The nanobody studied here covers a patch of L1c, a Saccharomycetales protein, where helix edges, loops and part of a strand come together. The patch mixes aromatic and aliphatic side chains with polar groups.

Target sequence: MKKQKIVRSLTVDVTSPTENGVFDPASYSKYLIDHIKVDGAVGNLGKAIEVTEDGSIVTVVATAKFSGKYLKYLTKKYLKKNQLRDWIRFISIRQNQYKLVFYQVTPEEADEDEDEE

Starting nanobody: QVQLQESGGGLVQAGGSLRLSCAASGSGFRIILMGWYRQAPGKQRELVAVIIGEFITYADSVKGRFTISRDNAKNTVYLQMDSLRPEDTAVYYCNALVRRKRLQKYWGQGTQVTVSS

This is the structural model for those sequences.
Amino acid sequence: MKKQKIVRSLTVDVTSPTENGVFDPASYSKYLIDHIKVDGAVGNLGKAIEVTEDGSIVTVVATAKFSGKYLKYLTKKYLKKNQLRDWIRFISIRQNQYKLVFYQVTPEEADEDEDEE
Amino acid sequence: QVQLQESGGGLVQAGGSLRLSCAASGSGFRIILMGWYRQAPGKQRELVAVIIGEFITYADSVKGRFTISRDNAKNTVYLQMDSLRPEDTAVYYCNALVRRKRLQKYWGQGTQVTVSS
């Protein structure tokens, strides 16, 4: 049984760290291009995965299997490589829509950091 | 709330040095990052340097000549400017991203740096 083709568009809004001078959308896009594995191999995007940036919005268009969890994993690796993981979180706004934010603190929200591990 | 006060600007001959300081005052906040921007007459404001934790970014035009540093005990950021050029003439603005109940961005009033040939 042939796999059904699924086209998904996942976006990462990197506006906040970019406006604060600590994040380069082009560098992040290149990192994704260079590190996304297709059929177990990096550098094998072909037509299956396209990564673009438009200002501070980075978009991954996928016809191969590509999950938000995998995008989160790669993004956390990128943040760690750039010594930013302690300061910037990858959060889900809604299905296939993500955002990079600095840790936010309110009295009621001081311990809501999801990526402490 | 949070107030940023720059100091250390002035007139200097090309090849000279200046050290800018920016102190953050107020209560009930934590500073996430601090940085320096500059704006020459008729030009857009541009990033000069920013520091968050151990991560530092410099504009290409100032690398090797400017050094940003931070004194966390005093909530103060410094910009050591060496080998100054006439092209460095601008109003320099201190910037901070501050965590209180939410993240907010604050700017200083600016300090003039003028580099004569």
């Amino acid at each position: 049984m042939k796999k059904q083709k699924i086209v998904r568009s996942l976006t990462v809004d990197v506006t906040s760290p970019t406006e604060n001078g600590v994040f380069d959308p082009a560098s992040y896009s290149k990192y994704l291009i260079d590190h996304i594995k297709v059929d177990g191999a990096v550098g094998n995007l072909g037509k299956a995965i396209e990564v673009t940036e438009d200002g501070s919005i980075v978009t991954v268009v996928a016809t191969a299997k590509f999950s938000g969890k995998y995008l989160k994993y790669l993004t956390k690796k990128y943040l760690k490589k750039n010594q930013l993981r302690d300061w910037i979180r990858f959060i889900s706004i809604r299905q296939n829509q993500y955002k990079l934010v600095f840790y936010q603190v309110t009295p009621e929200e001081a311990d809501e950091d999801e990526d402490e591990e | 709330q949070v107030q940023l006060q720059e100091s250390g600007g002035g007139l200097v001959q090309a090849g000279g040095s200046l050290r800018l300081s920016c102190a953050a005052s107020g209560s009930g906040f934590r500073i996430i990052l601090m940085g320096w921007y500059r704006q020459a007459p008729g030009k857009q404001r541009e990033l000069v340097a920013v520091i968050i934790g151990e991560f530092i970014t410099y504009a290409d035009s100032v690398k090797g000549r400017f050094t940003i540093s931070r004194d966390n005990a005093k909530n103060t950021v410094y910009l050591q400017m060496d080998s100054l050029r006439p092209e460095d003439t601008a109003v320099y603005y201190c910037n901070a991203l501050v965590r209180r109940k939410r993240l907010q961005k604050y700017w200083g009033q600016g300090t003039q740096v003028t580099v004569s040939s």

Residues are numbered sequentially along each chain, not by an antibody scheme. All structures and binding changes here are computed, and none is confirmed by measurement. Each round tries a replacement in the nanobody and compares it with the working design, the best so far.

Q: Does glycine in place of Arg102 do anything to predicted binding?

A: Yes, it strengthens it, and Gly102 enters the working design. Neither residue at this CDR3 position holds a steady contact with the target, so contacts do not explain the gain. Glycine may let the loop bend more favorably.

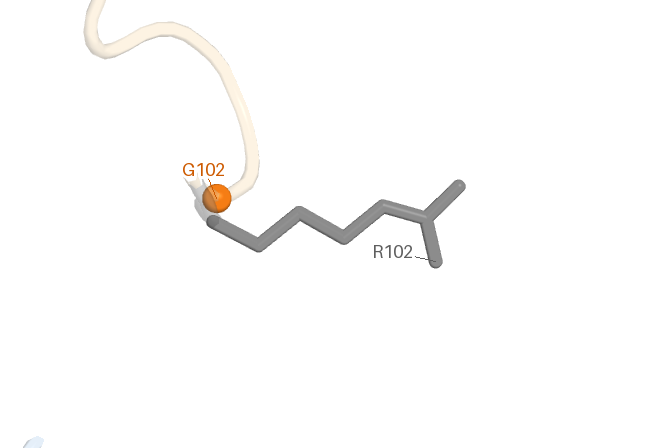
Glycine in place of Arg102, with no target residue near enough to draw; close-ups show old side chains in gray, new ones in orange and target residues in blue. Each close-up shows one of several predicted models, with close polar atoms joined by dashes; some don't hold up in repeat predictions, and the text doesn't count them.

Q: How does glycine in place of Glu54 fare against the working design?

A: It is predicted to fare worse and is dropped. Both residues only graze the target's Gln83, so the contacts say little. Losing the side chain may leave this part of CDR2 too flexible.

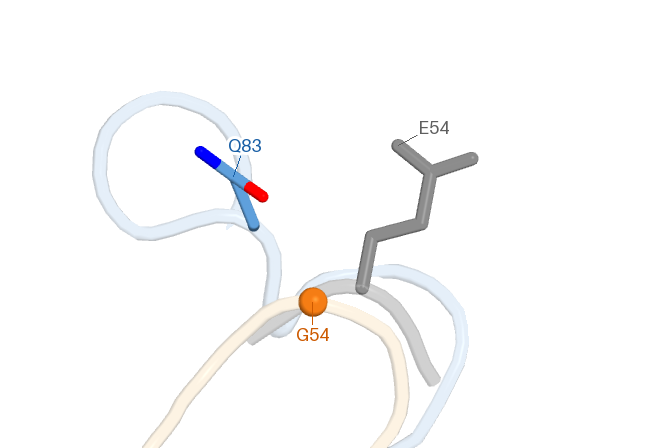
Glycine in place of Glu54, beside the target's Gln83.

Q: If we put methionine in place of Leu97, do we lose affinity?

A: Yes, predicted affinity falls sharply, and leucine stays. Leu97, in CDR3, rests against the target's Phe102, whereas the methionine variant cannot be placed with confidence. Both are hydrophobic, so leucine's compact, branched shape probably matters.

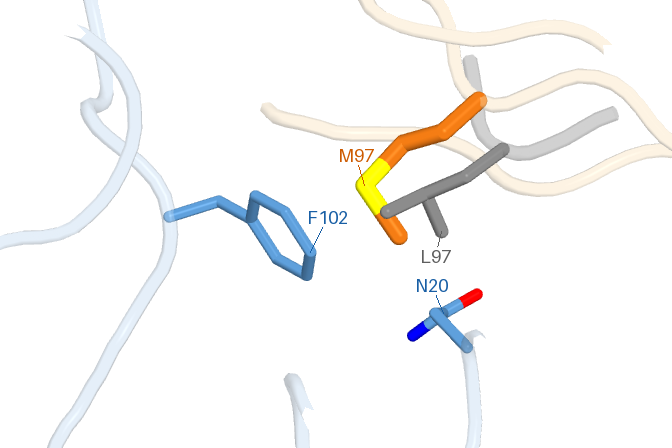
Methionine in place of Leu97, with the target's Asn20 and Phe102.

Q: Does histidine in place of Ile52 change predicted binding?

A: Yes, it weakens it greatly and is not kept. Ile52, in CDR2, nestles among the target's Val22, Trp87 and Phe102. The histidine variant has no reliable binding arrangement, plausibly because a flat, polar ring fits poorly among these greasy side chains.

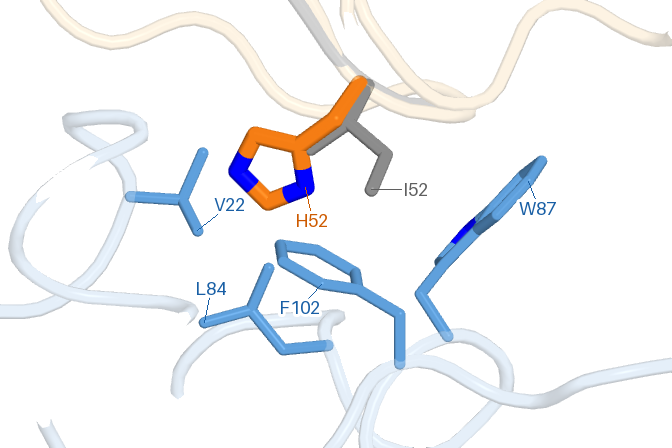
Histidine in place of Ile52, with the variant laid onto the earlier design's pose and the target's Val22, Leu84, Trp87 and Phe102 drawn.

Q: How does leucine in place of Ile32 compare?

A: It does worse in the prediction, so isoleucine remains. Both residues at this CDR1 position touch the target's Phe102, which leaves the loss unexplained. They differ only in where the side chain branches, suggesting a close fit.

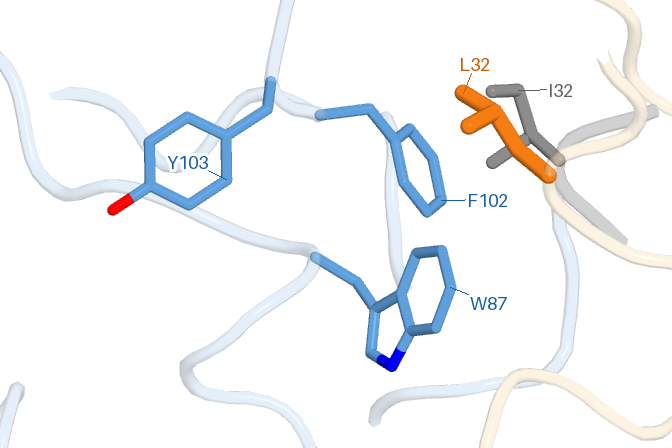
Leucine in place of Ile32, near the target's Trp87, Phe102 and Tyr103.

Q: Does asparagine in place of Thr57 cost us affinity?

A: No, we gain predicted affinity, and Asn57 is carried forward. Threonine at this CDR2 position only brushes the target's Gly21, while asparagine hydrogen-bonds to its backbone. The longer amide seems suited to reaching a backbone that has no side chain shielding it. Elsewhere, the binder's Lys105 gains a hydrogen bond to the target's Asn20, and the binder's Phe55 leaves the target's Asn82.

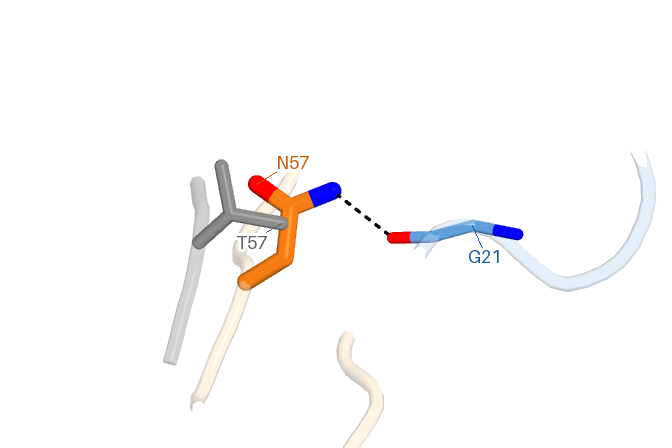
Asparagine in place of Thr57, beside the target's Gly21.

Q: Does proline in place of Arg99 have any effect on binding?

A: Yes, it strengthens predicted binding, and Pro99 joins the working design. Arginine at this CDR3 position lies along the target's Gln104 and Val105 and hydrogen-bonds to the Gln104 backbone. Proline instead sits against the target's Phe102 and Tyr103 and makes a backbone-to-backbone hydrogen bond with Val105. Its ring suits aromatic neighbors and may hold the loop in a useful shape.

Other contacts shift too. The binder's Ile32 gains contact with the target's Phe102, Leu97 with Asn20, and Lys101 forms a backbone hydrogen bond to Gln104. The binder's Leu33 comes away from Asn20 and Phe102.

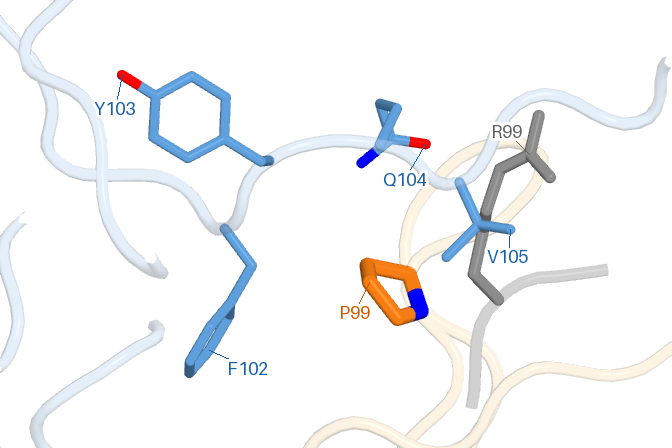
Proline in place of Arg99, with the old binder laid onto the new pose and the target's Phe102, Tyr103, Gln104 and Val105 drawn.

Q: How does the variant with tryptophan in place of Ile32 fare?

A: It is predicted to fare far worse and is set aside. Isoleucine now touches the target's Trp87 and Phe102, but tryptophan finds no lasting contact. The binder's Ile31 meets the target's Trp87 and Val105 instead, and Leu33 meets Val22. Meanwhile the binder's Val50 and Ile52 lose Val22, and Pro99 loses Tyr103. The large ring probably does not fit, forcing the interface to shift.

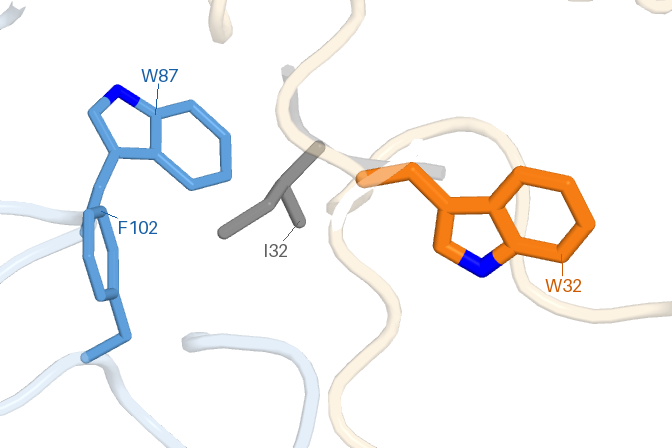
Tryptophan in place of Ile32, with the target's Trp87 and Phe102.

Q: If we put lysine in place of Arg30, does affinity drop?

A: No, predicted affinity is about the same, and the working design keeps arginine. Arg30, in CDR1, leans on the target's Val105, while lysine has no stable partner. That contact appears to contribute little.

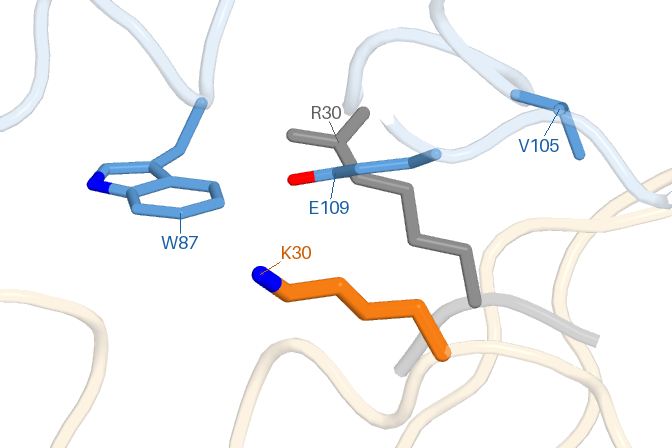
Lysine in place of Arg30, near the target's Trp87, Val105 and Glu109.

Q: Does valine in place of Ile52 make any difference to binding?

A: Yes, it weakens predicted binding greatly, so Ile52 stays. Valine still touches the target's Val22 and Trp87 but, one carbon shorter, misses Phe102. In CDR3, Leu97 loses the target's Asn20, Pro99 loses Tyr103, and Lys101 loses its backbone bond to Gln104. Together with histidine, this suggests that the site needs both hydrophobic character and isoleucine's reach.

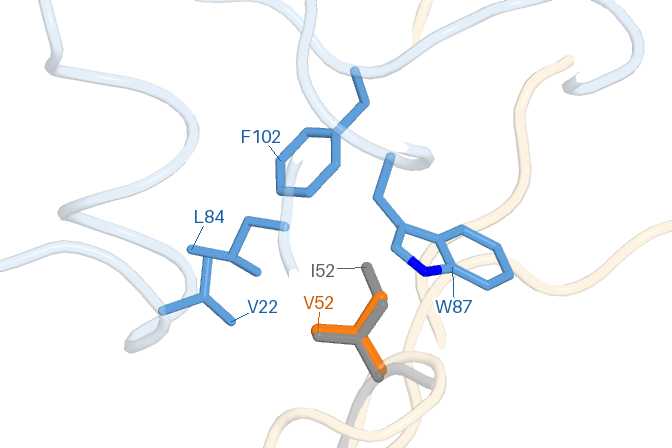
Valine in place of Ile52, among the target's Val22, Leu84, Trp87 and Phe102.

Q: How does proline in place of Arg100 measure up?

A: It is predicted to fare worse and is left out. Either residue only skims the target's Gln104, but the binder's Pro99 loses contact with the target's Tyr103, and Gly102 loses a backbone hydrogen bond to Gln104. A second consecutive proline may restrict CDR3 to a less suitable shape.

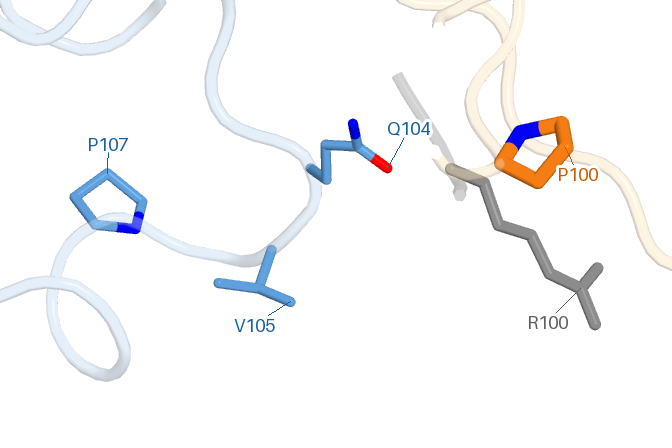
Proline in place of Arg100, near the target's Gln104, Val105 and Pro107.

Q: Do we lose affinity with phenylalanine in place of Leu97?

A: Yes, the predicted loss is large, and leucine is retained. Leucine touches the target's Asn20 and Phe102, whereas phenylalanine keeps only Asn20. The binder's Leu33 picks up Phe102, and Lys101 loses its backbone bond to Gln104. As with methionine, hydrophobicity seems insufficient without leucine's shape.

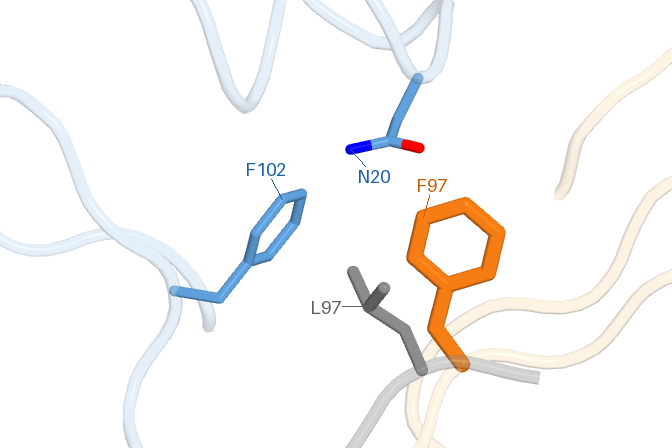
Phenylalanine in place of Leu97, with the target's Asn20 and Phe102.

Q: Does glutamate in place of Phe55 affect binding at all?

A: Yes, it is predicted to weaken it severely and is discarded. Phe55, in CDR2, covers the target's Val22 and Leu84, while the glutamate variant yields no trustworthy placement. A charged carboxylate is probably a poor substitute for a ring against this nonpolar surface.

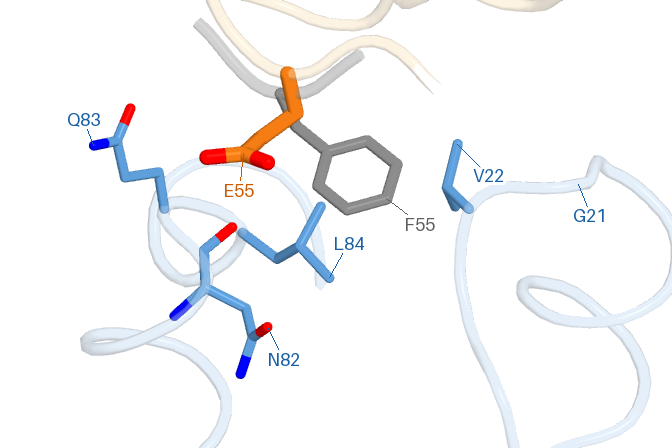
Glutamate in place of Phe55, with the target's Gly21, Val22, Asn82, Gln83 and Leu84.

Q: How does glycine in place of Leu103 stand against the working design?

A: It fares worse in the prediction, so leucine stays. The binder's Leu103, in CDR3, presses against the target's Phe102, and glycine gives up that contact. The binder's Lys101 and Gly102 also lose their backbone bonds to the target's Gln104, so leucine may both cover the ring and steady the loop.

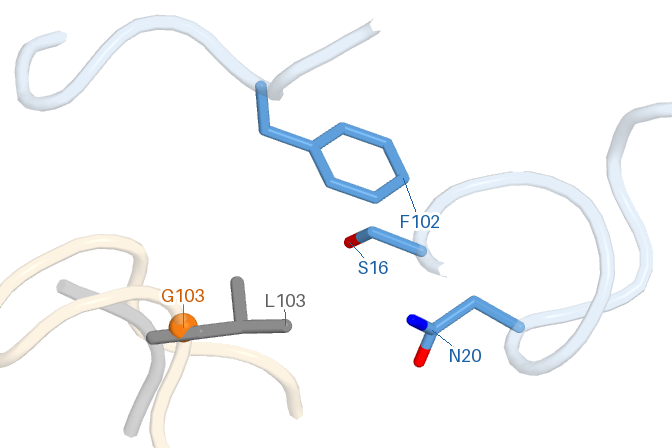
Glycine in place of Leu103, near the target's Ser16, Asn20 and Phe102.

Q: If we put tyrosine in place of Arg30, do we give up affinity?

A: No, predicted affinity holds about level, and the working design is unchanged. Tyrosine keeps arginine's contact with the target's Val105 and adds Thr106. The binder's Pro99 loses the target's Tyr103, and Lys101 loses its bond to Gln104. These changes may offset each other or simply matter little; as with lysine, the position looks tolerant.

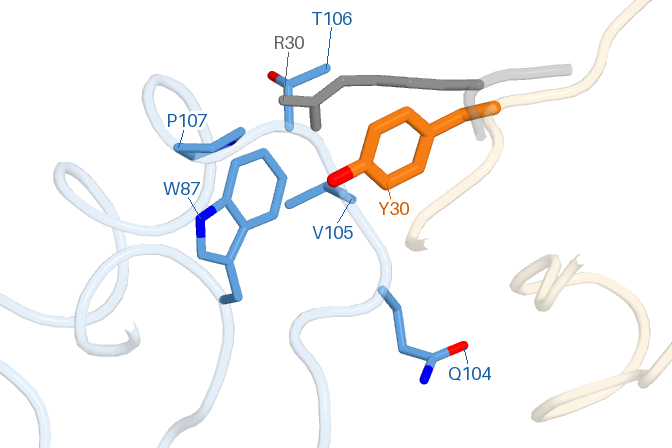
Tyrosine in place of Arg30, with the target's Trp87, Gln104, Val105, Thr106 and Pro107.

Q: Does phenylalanine in place of Glu54 do anything to binding?

A: Not really, it is predicted to be neutral, and glutamate remains. Glu54 now hydrogen-bonds to the target's Gln83, and phenylalanine lies against that residue instead. Given the earlier loss with glycine, having a side chain here may matter more than its chemistry.

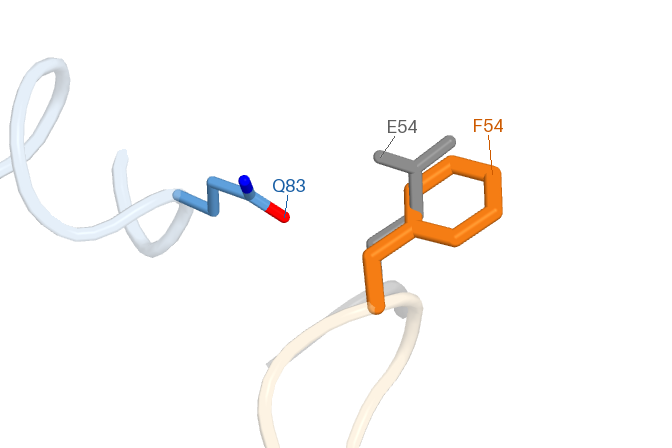
Phenylalanine in place of Glu54, beside the target's Gln83.

The best design overall carries asparagine in place of Thr57, proline in place of Arg99 and glycine in place of Arg102. It is predicted to bind far better than the starting nanobody, and its interface is modelled with confidence.

Final nanobody: QVQLQESGGGLVQAGGSLRLSCAASGSGFRIILMGWYRQAPGKQRELVAVIIGEFINYADSVKGRFTISRDNAKNTVYLQMDSLRPEDTAVYYCNALVPRKGLQKYWGQGTQVTVSS

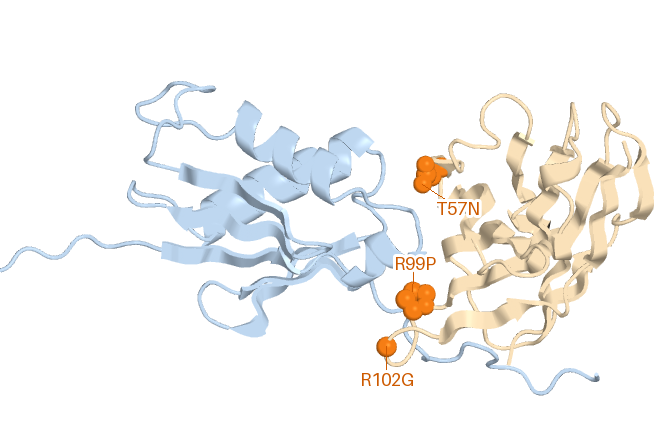
The whole final complex, with the target in pale blue, the binder in pale orange and the side chains that differ from the start as orange spheres.

Q: What does this target want from a binder?

A: The predictions favor closely fitted hydrophobic side chains over the target's Val22, Leu84, Trp87 and Phe102. On the binder, that means isoleucine at 32 and 52, an aromatic ring at 55, and leucine at 97 and 103. Around this core, they favor Asn57 bonding to the target's Gly21 backbone, and a CDR3 with Pro99 and Gly102 that makes backbone bonds to the target's Gln104 and Val105. Binder position 30 accepts varied side chains, and 54 takes glutamate or phenylalanine.

The predictions disfavor polar or charged groups at binder positions 52 and 55, changes of size or shape at 32, 52 and 97, glycine at 54 or 103, and a further proline at 100.